Student: The target is the protein-export protein SecB from Alphaproteobacteria.

Target sequence: MAEETGDNQQPQQPPQQNQQPQIRLNVQYVKDLSFEAPNAPEVFLKQNEQPKISISVDIDARRIEGNVFEVVLKLDVSAKRDDQPVFIVDLAYGAVCTMVNLPDEQIEPACLIEVPRMIFPFARRVIGDVTRDGGFPPLLLDPIDFVRLYQQNKQRQQATQQQQGEAEN

Starting binder: MKKKKDDEDYWHLRVELEEEDDGVYVTVTFQRGGEPIKEYEFYTKDNIYHVMDIFMEVAIDYLNQ

This is the structural model for those sequences.
Amino acid sequence: MAEETGDNQQPQQPPQQNQQPQIRLNVQYVKDLSFEAPNAPEVFLKQNEQPKISISVDIDARRIEGNVFEVVLKLDVSAKRDDQPVFIVDLAYGAVCTMVNLPDEQIEPACLIEVPRMIFPFARRVIGDVTRDGGFPPLLLDPIDFVRLYQQNKQRQQATQQQQGEAEN
Amino acid sequence: MKKKKDDEDYWHLRVELEEEDDGVYVTVTFQRGGEPIKEYEFYTKDNIYHVMDIFMEVAIDYLNQ
Repeated sequence: MAEETGDNQQPQQPPQQNQQPQIRLNVQYVKDLSFEAPNAPEVFLKQNEQPKISISVDIDARRIEGNVFEVVLKLDVSAKRDDQPVFIVDLAYGAVCTMVNLPDEQIEPACLIEVPRMIFPFARRVIGDVTRDGGFPPLLLDPIDFVRLYQQNKQRQQATQQQQGEAEN
Repeated sequence: MKKKKDDEDYWHLRVELEEEDDGVYVTVTFQRGGEPIKEYEFYTKDNIYHVMDIFMEVAIDYLNQ
């Protein structure tokens, strides 16, 4: 039997795949990496004291063009014992990302939370690898604890609902 | 028209962690588009290896203001 007669111009719904907000990671890269063990080899002779750690985390986010951004996660680690350096790691780990269908008010959270969350596992590996290559036990920063973040967000929502209910009373 | 380019085109959040005997000393510095730095510090009974969890809590608290 031939095509349906009458109205052949039935509207087709557009594909829905690219209508959702999305963050695309276009490219990731080590922008800068340095490792120093300024007191090697003598530092390896004092293995009975654990060093104290200092970590600086910087997020630098900037618009490149339109909805394309660079987000740089800097992780600077200093390990010291008796005020003497054991090792120093400076990492700048960059990503170029495209904010597809993201409202303007969601760009800052995407840059400060979502993209850093996505790229941190790779930066974590770089730090572990470079400290191991430096002759130390690898420095393995913990992965993000999503259960902890879920529970904290749940508690935050409950506190907000209780405050709104009490204000209306 | 003068655009607030720095407010829409650049963000910087810095969290510094120093390991202590039973916790972490945290210093926070925020700069948005070259505006003045908001800076504060606090102590938390946490593990310095939870660095990104601490960072995320700071970022979320900032974004909820």

All structures and binding effects here are computational predictions, with no experimental measurements behind them.

What happens with Y49N, E57R and A59K in the binder?

Tutor: The modelled interface deteriorates sharply. Binder loop residue 49 keeps its backbone hydrogen bond to target Asp142 but stops packing on Leu139 and Leu141. In the binder's helix, Glu57's salt bridge with target Arg148 gives way to a like-charge encounter, while Lys59 still packs on target Ile113. Repulsion is a plausible cause, though the substitutions are not separated here.

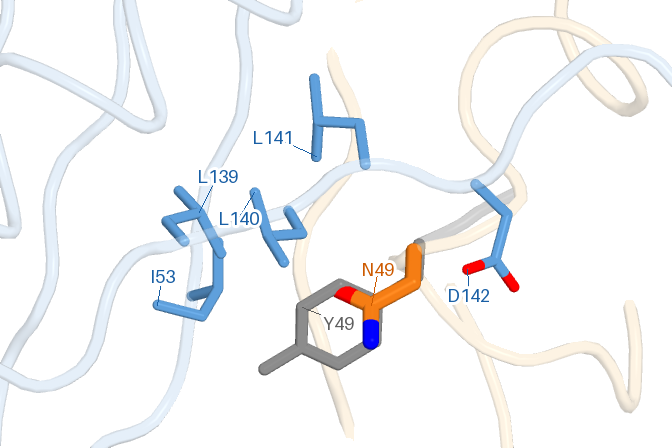
Y49N near target Leu139, Leu141 and Asp142, with the old side chain gray, the new one orange and target residues blue. Throughout, dashed lines are the polar contacts of just the one model drawn; some don't hold up in repeat predictions, and the text doesn't count them.

Student: What about D9N, E18K and E19I?

Tutor: This design's modelled interface deteriorates. In a binder loop, Asn9 hydrogen-bonds to target Arg63 where Asp9 made a salt bridge. On the first strand, position 18 remains peripheral, and Ile19 cannot reproduce Glu19's side-chain hydrogen bond to the backbone of target Ile53. Binder Asp21 also loses its salt bridge with target Lys52.

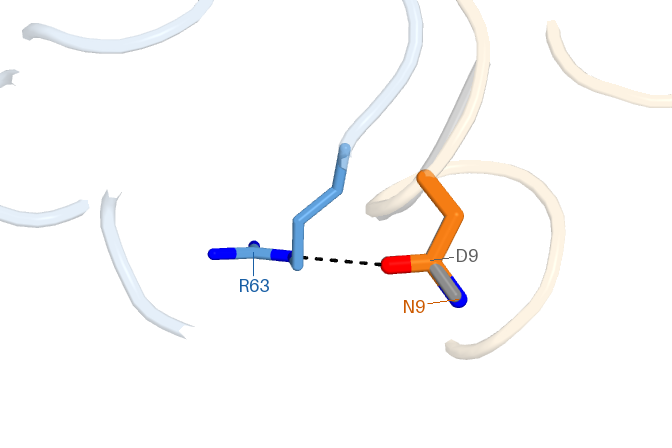
D9N beside target Arg63.

Student: And E18A alone?

Tutor: The modelled interface is essentially unchanged. Both glutamate and alanine only graze target Ile53 and Ser54, so this side chain seems to contribute little.

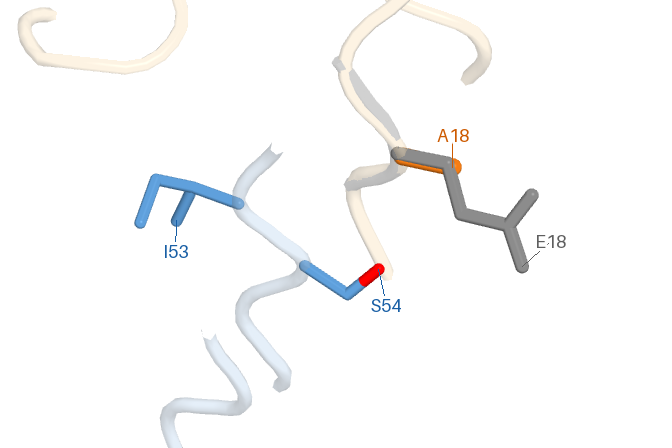
E18A near target Ile53 and Ser54.

Student: How does E19I do by itself?

Tutor: It makes the modelled interface deteriorate. Isoleucine packs on target Ile53, but both the backbone and side-chain hydrogen bonds to that residue disappear, as does binder Asp21's salt bridge with target Lys52. Hydrophobic contact apparently cannot replace the polar bonds securing this end of the strand.

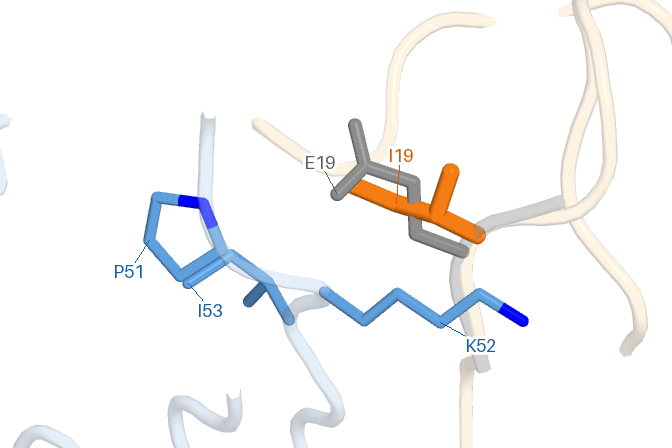
E19I beside target Pro51, Lys52 and Ile53.

Student: What does L17A do?

Tutor: The modelled interface improves, making this the current lead. Binder strand residue 17 retains its backbone hydrogen bond to target Ile55. The gains lie in the binder's helix, where Val51 and Met52 now pack on target Val57, and Met52 on Ile144. Perhaps the smaller side chain lets the helix settle closer.

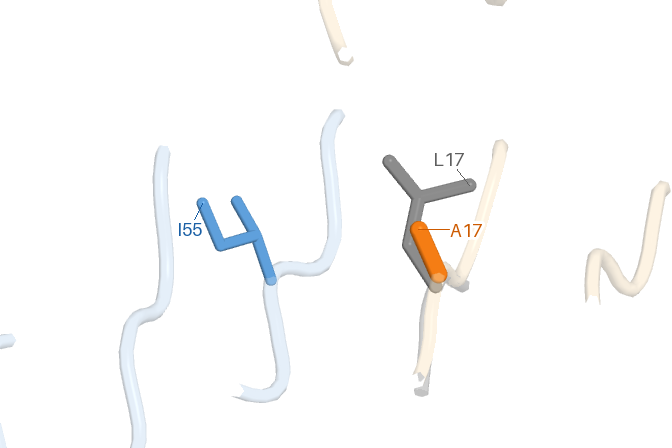
L17A beside target Ile55.

Student: Suppose we add D46T, D61N and L63A?

Tutor: The modelled interface holds about level, so the lead stays. Binder loop residue 46 and helix residue 61 give up salt bridges with target Arg148 and Arg156, respectively. Binder Ala63 keeps target Pro109 but no longer reaches Glu108 or Ile113. New contacts, including binder Ala59 against target Leu112, may compensate.

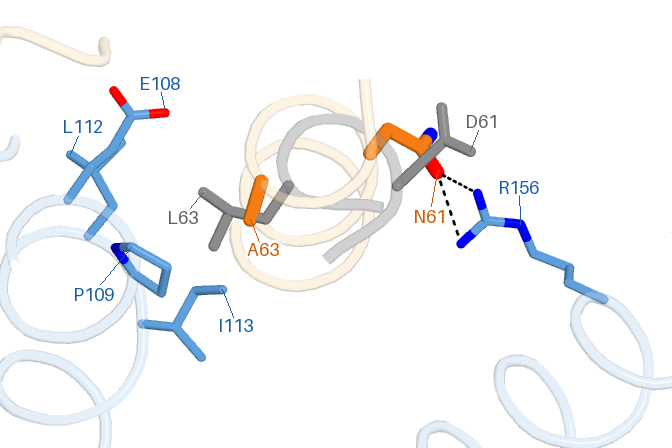
L63A and D61N with target Glu108, Pro109, Leu112, Ile113 and Arg156.

Student: How about Y10I, H12Q and L13H?

Tutor: There is little change in the modelled interface. Binder residues 10 and 12 lose their hydrogen bonds to target Asp60 and Asp58, respectively. Binder His13 preserves the strand's backbone bond to target Ile59, while adding a hydrogen bond to Glu108 and packing on Leu112. Gains and losses may cancel.

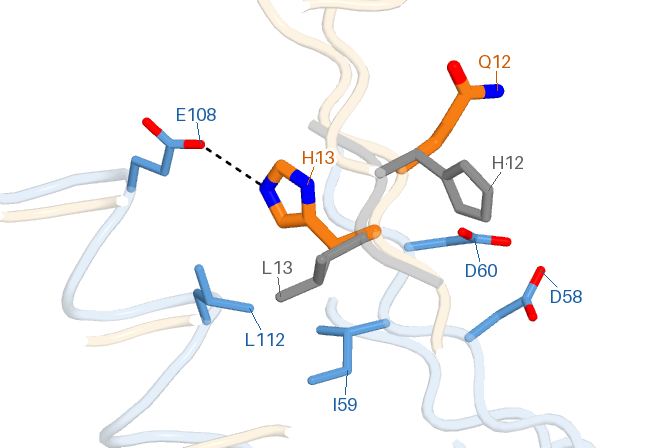
L13H and H12Q with target Asp58, Ile59, Asp60, Glu108 and Leu112.

Student: What follows from H12E?

Tutor: The modelled interface stays much the same. Binder His12 hydrogen-bonds to target Asp58 and packs on Asp60, whereas glutamate puts a negative charge against Asp58. The contacts do not explain why that costs so little.

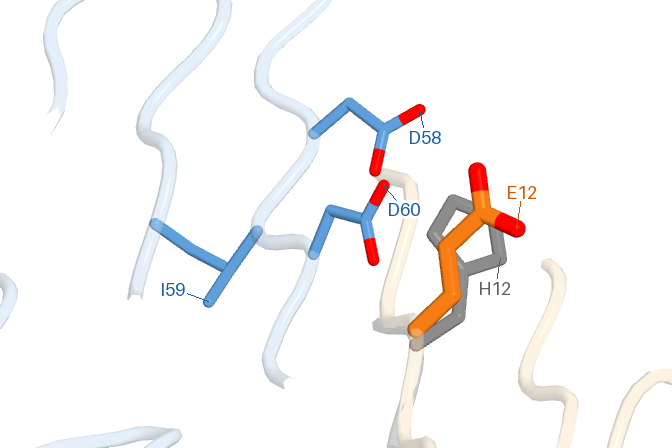
H12E near target Asp58, Ile59 and Asp60.

Student: And Y49N on its own?

Tutor: It leaves the modelled interface about where it was. Packing on target Leu139 and Leu141 goes, but the backbone bond to Asp142 survives. The ring seems dispensable in this lead, which points toward E57R or A59K in the first design's decline.

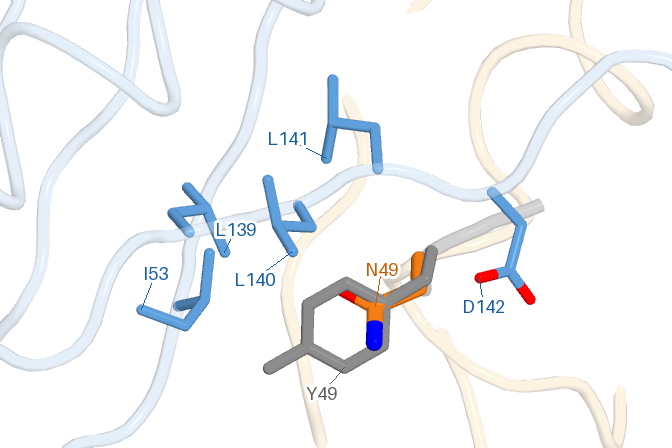
Y49N near target Leu139, Leu141 and Asp142.

Student: What comes of M52W, M56I and N64Y?

Tutor: The modelled interface deteriorates greatly. In the binder's helix, Trp52 keeps methionine's contacts with target Val57, Phe120 and Ile144 and adds Leu73 and Pro116. Ile56 retains target Leu149 but loses Ile113, Pro116 and Arg117, and binder Tyr64 finds no stable partner. A bulky ring and a shorter, branched side chain may fit this hydrophobic surface less well than flexible methionines.

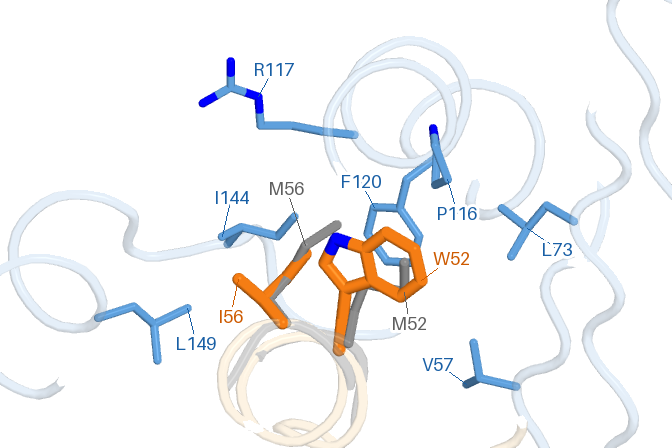
M52W and M56I with target Val57, Leu73, Pro116, Arg117, Phe120, Ile144 and Leu149.

Student: What is the effect of E19F?

Tutor: A large deterioration of the modelled interface. Phenylalanine keeps the backbone pairing with target Ile53 but loses the side-chain hydrogen bond and packing there. Isoleucine lacks that bond too, suggesting that glutamate's polar tip matters.

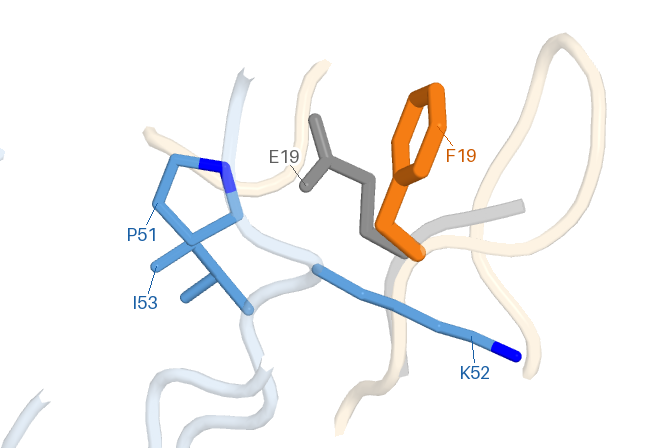
E19F beside target Pro51, Lys52 and Ile53.

Student: Where do D46N, F55N and L63K lead?

Tutor: The modelled interface deteriorates severely, and the binder cannot be placed reliably, so its new contacts are unknown. In the lead, binder Asp46 pairs with target Arg148, Phe55 packs on target Val57 and Ile59, and Leu63 on target Glu108, Pro109 and Ile113. Polar replacements at those hydrophobic helix positions could be responsible.

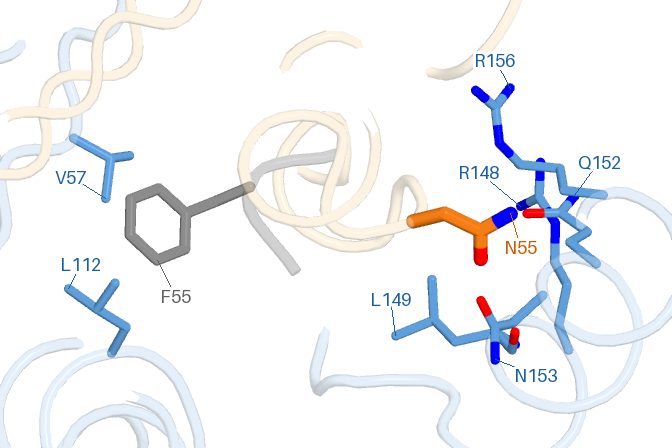
F55N laid onto the earlier design's pose, near target Val57, Leu112, Arg148 and Leu149.

Student: What about H12M?

Tutor: The modelled interface hardly moves. Methionine only brushes target Ile59 and Asp60 and drops the hydrogen bond to Asp58. Together with the glutamine and glutamate designs, this suggests binder position 12 is tolerant.

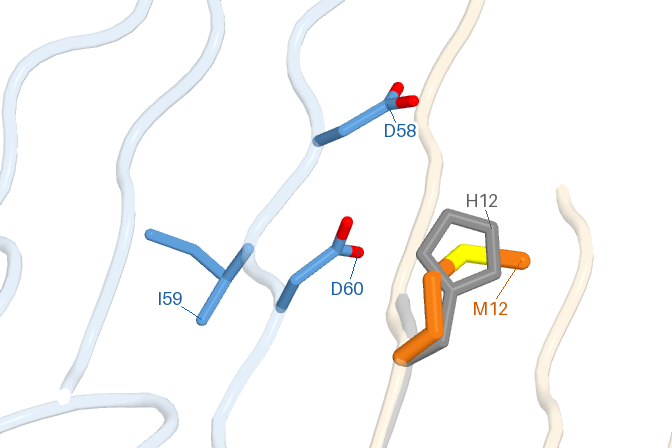
H12M near target Asp58, Ile59 and Asp60.

Student: And E18D, E19F and F55Y together?

Tutor: Here the modelled interface deteriorates. Binder Asp18 gains a hydrogen bond to target Ser54. Binder Tyr55 still packs on target Val57 and Ile59, and its hydroxyl reaches the backbone of Leu112. Binder Phe19 again lacks glutamate's bond to target Ile53. The decline is smaller than with E19F alone, so one or both companions may partly offset it.

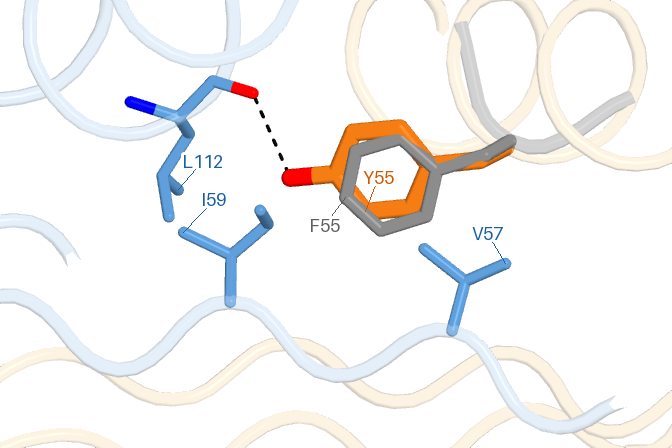
F55Y with target Val57, Ile59 and Leu112.

Student: How do L13V, E16Y and M52W fare?

Tutor: The modelled interface deteriorates markedly. On the binder's strand, Val13 keeps its backbone bond to target Ile59 and touches Leu112, while Tyr16 gains packing on target Ser54. Binder Trp52 reaches target Leu73 and Pro116, but binder residues 51, 52 and 55 all lose target Val57. Tryptophan may wedge the helix away, although it never appears as a lone substitution.

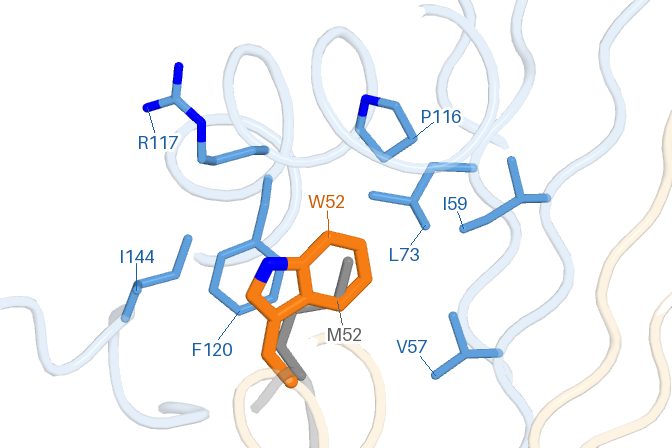
M52W among target Val57, Ile59, Leu73, Pro116, Phe120 and Ile144.

Student: What happens with W11Y, A17R and Y49N?

Tutor: The modelled interface deteriorates drastically, with no trustworthy binding arrangement. In the lead, binder loop residue Trp11 packs on target Ala61, Phe69, Ile107, Glu108 and Cys111, and binder Ala17 pairs with target Ile55. Y49N is tolerated alone, so suspicion falls on the altered ring at 11 or the long, charged arginine at 17.

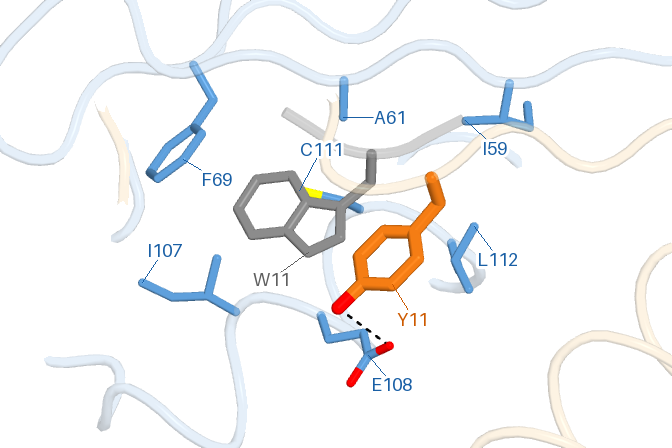
W11Y with target Ala61, Phe69, Ile107, Glu108, Cys111 and Leu112.

Student: And W11V, D61E and L63F?

Tutor: With these, the modelled interface improves, and the design becomes the current lead. Binder Val11 gives up tryptophan's backbone bond to target Ala61, instead making one to Glu108 and packing on Glu108 and Leu112. Binder Tyr10 takes over the contacts with target Phe69 and Ile107. Binder Phe63 adds target Leu112 to leucine's contacts, while binder Glu61 loses the salt bridge to target Arg156. Repacking around the target's helix may explain the gain, but no single substitution can be credited.

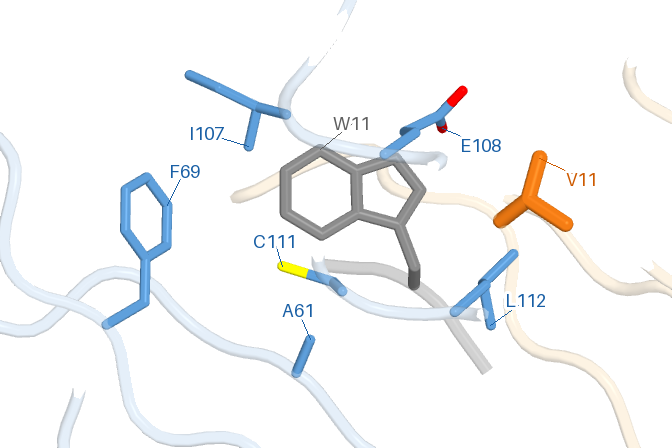
W11V with target Ala61, Phe69, Ile107, Glu108, Cys111 and Leu112.

Student: Which design is best overall?

Tutor: That one, carrying L17A, W11V, D61E and L63F. Its modelled interface is confidently predicted and greatly improved over the start.

Final binder: MKKKKDDEDYVHLRVEAEEEDDGVYVTVTFQRGGEPIKEYEFYTKDNIYHVMDIFMEVAIEYFNQ

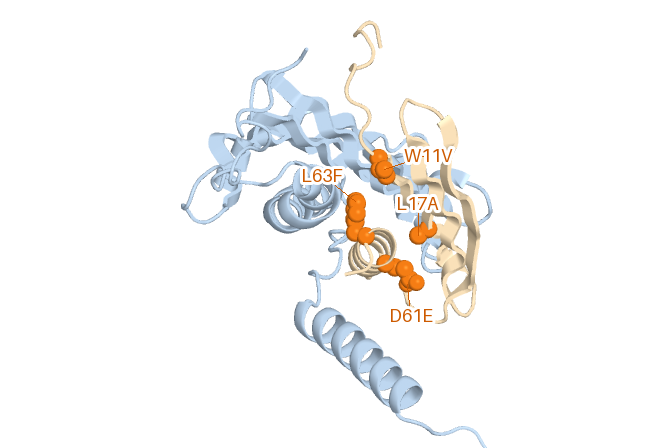
The final complex, with the target pale blue, the binder pale orange and side chains that differ from the start as orange spheres.

Student: So what does this target want from a binder?

Tutor: The predictions favor a strand whose residues 13, 15, 17 and 19 pair through their backbones with target Ile59, Val57, Ile55 and Ile53. They prefer small alanine at binder position 17 and hydrogen-bonding glutamate at 19.

Alongside it, they favor a helix with flexible Met52 and Met56 and aromatic Phe55 covering target Val57, Ile59, Ile113, Pro116, Phe120 and Ile144. Binder Tyr10, Val11 and Phe63 work as a set around target Phe69 and the helix from Ile107 to Ile113. The best design also retains complementary charges, with binder Arg14, Asp21 and Glu57 facing target Asp58, Lys52 and Arg148, respectively. Binder positions 12, 18 and 49 appear more forgiving.

The predictions argue most directly against hydrophobic replacements for binder Glu19. With less certainty, since these come only in combinations, they disfavor arginine at binder position 17, tryptophan at 52, isoleucine at 56, asparagine at 55 and positive charge facing target Arg148.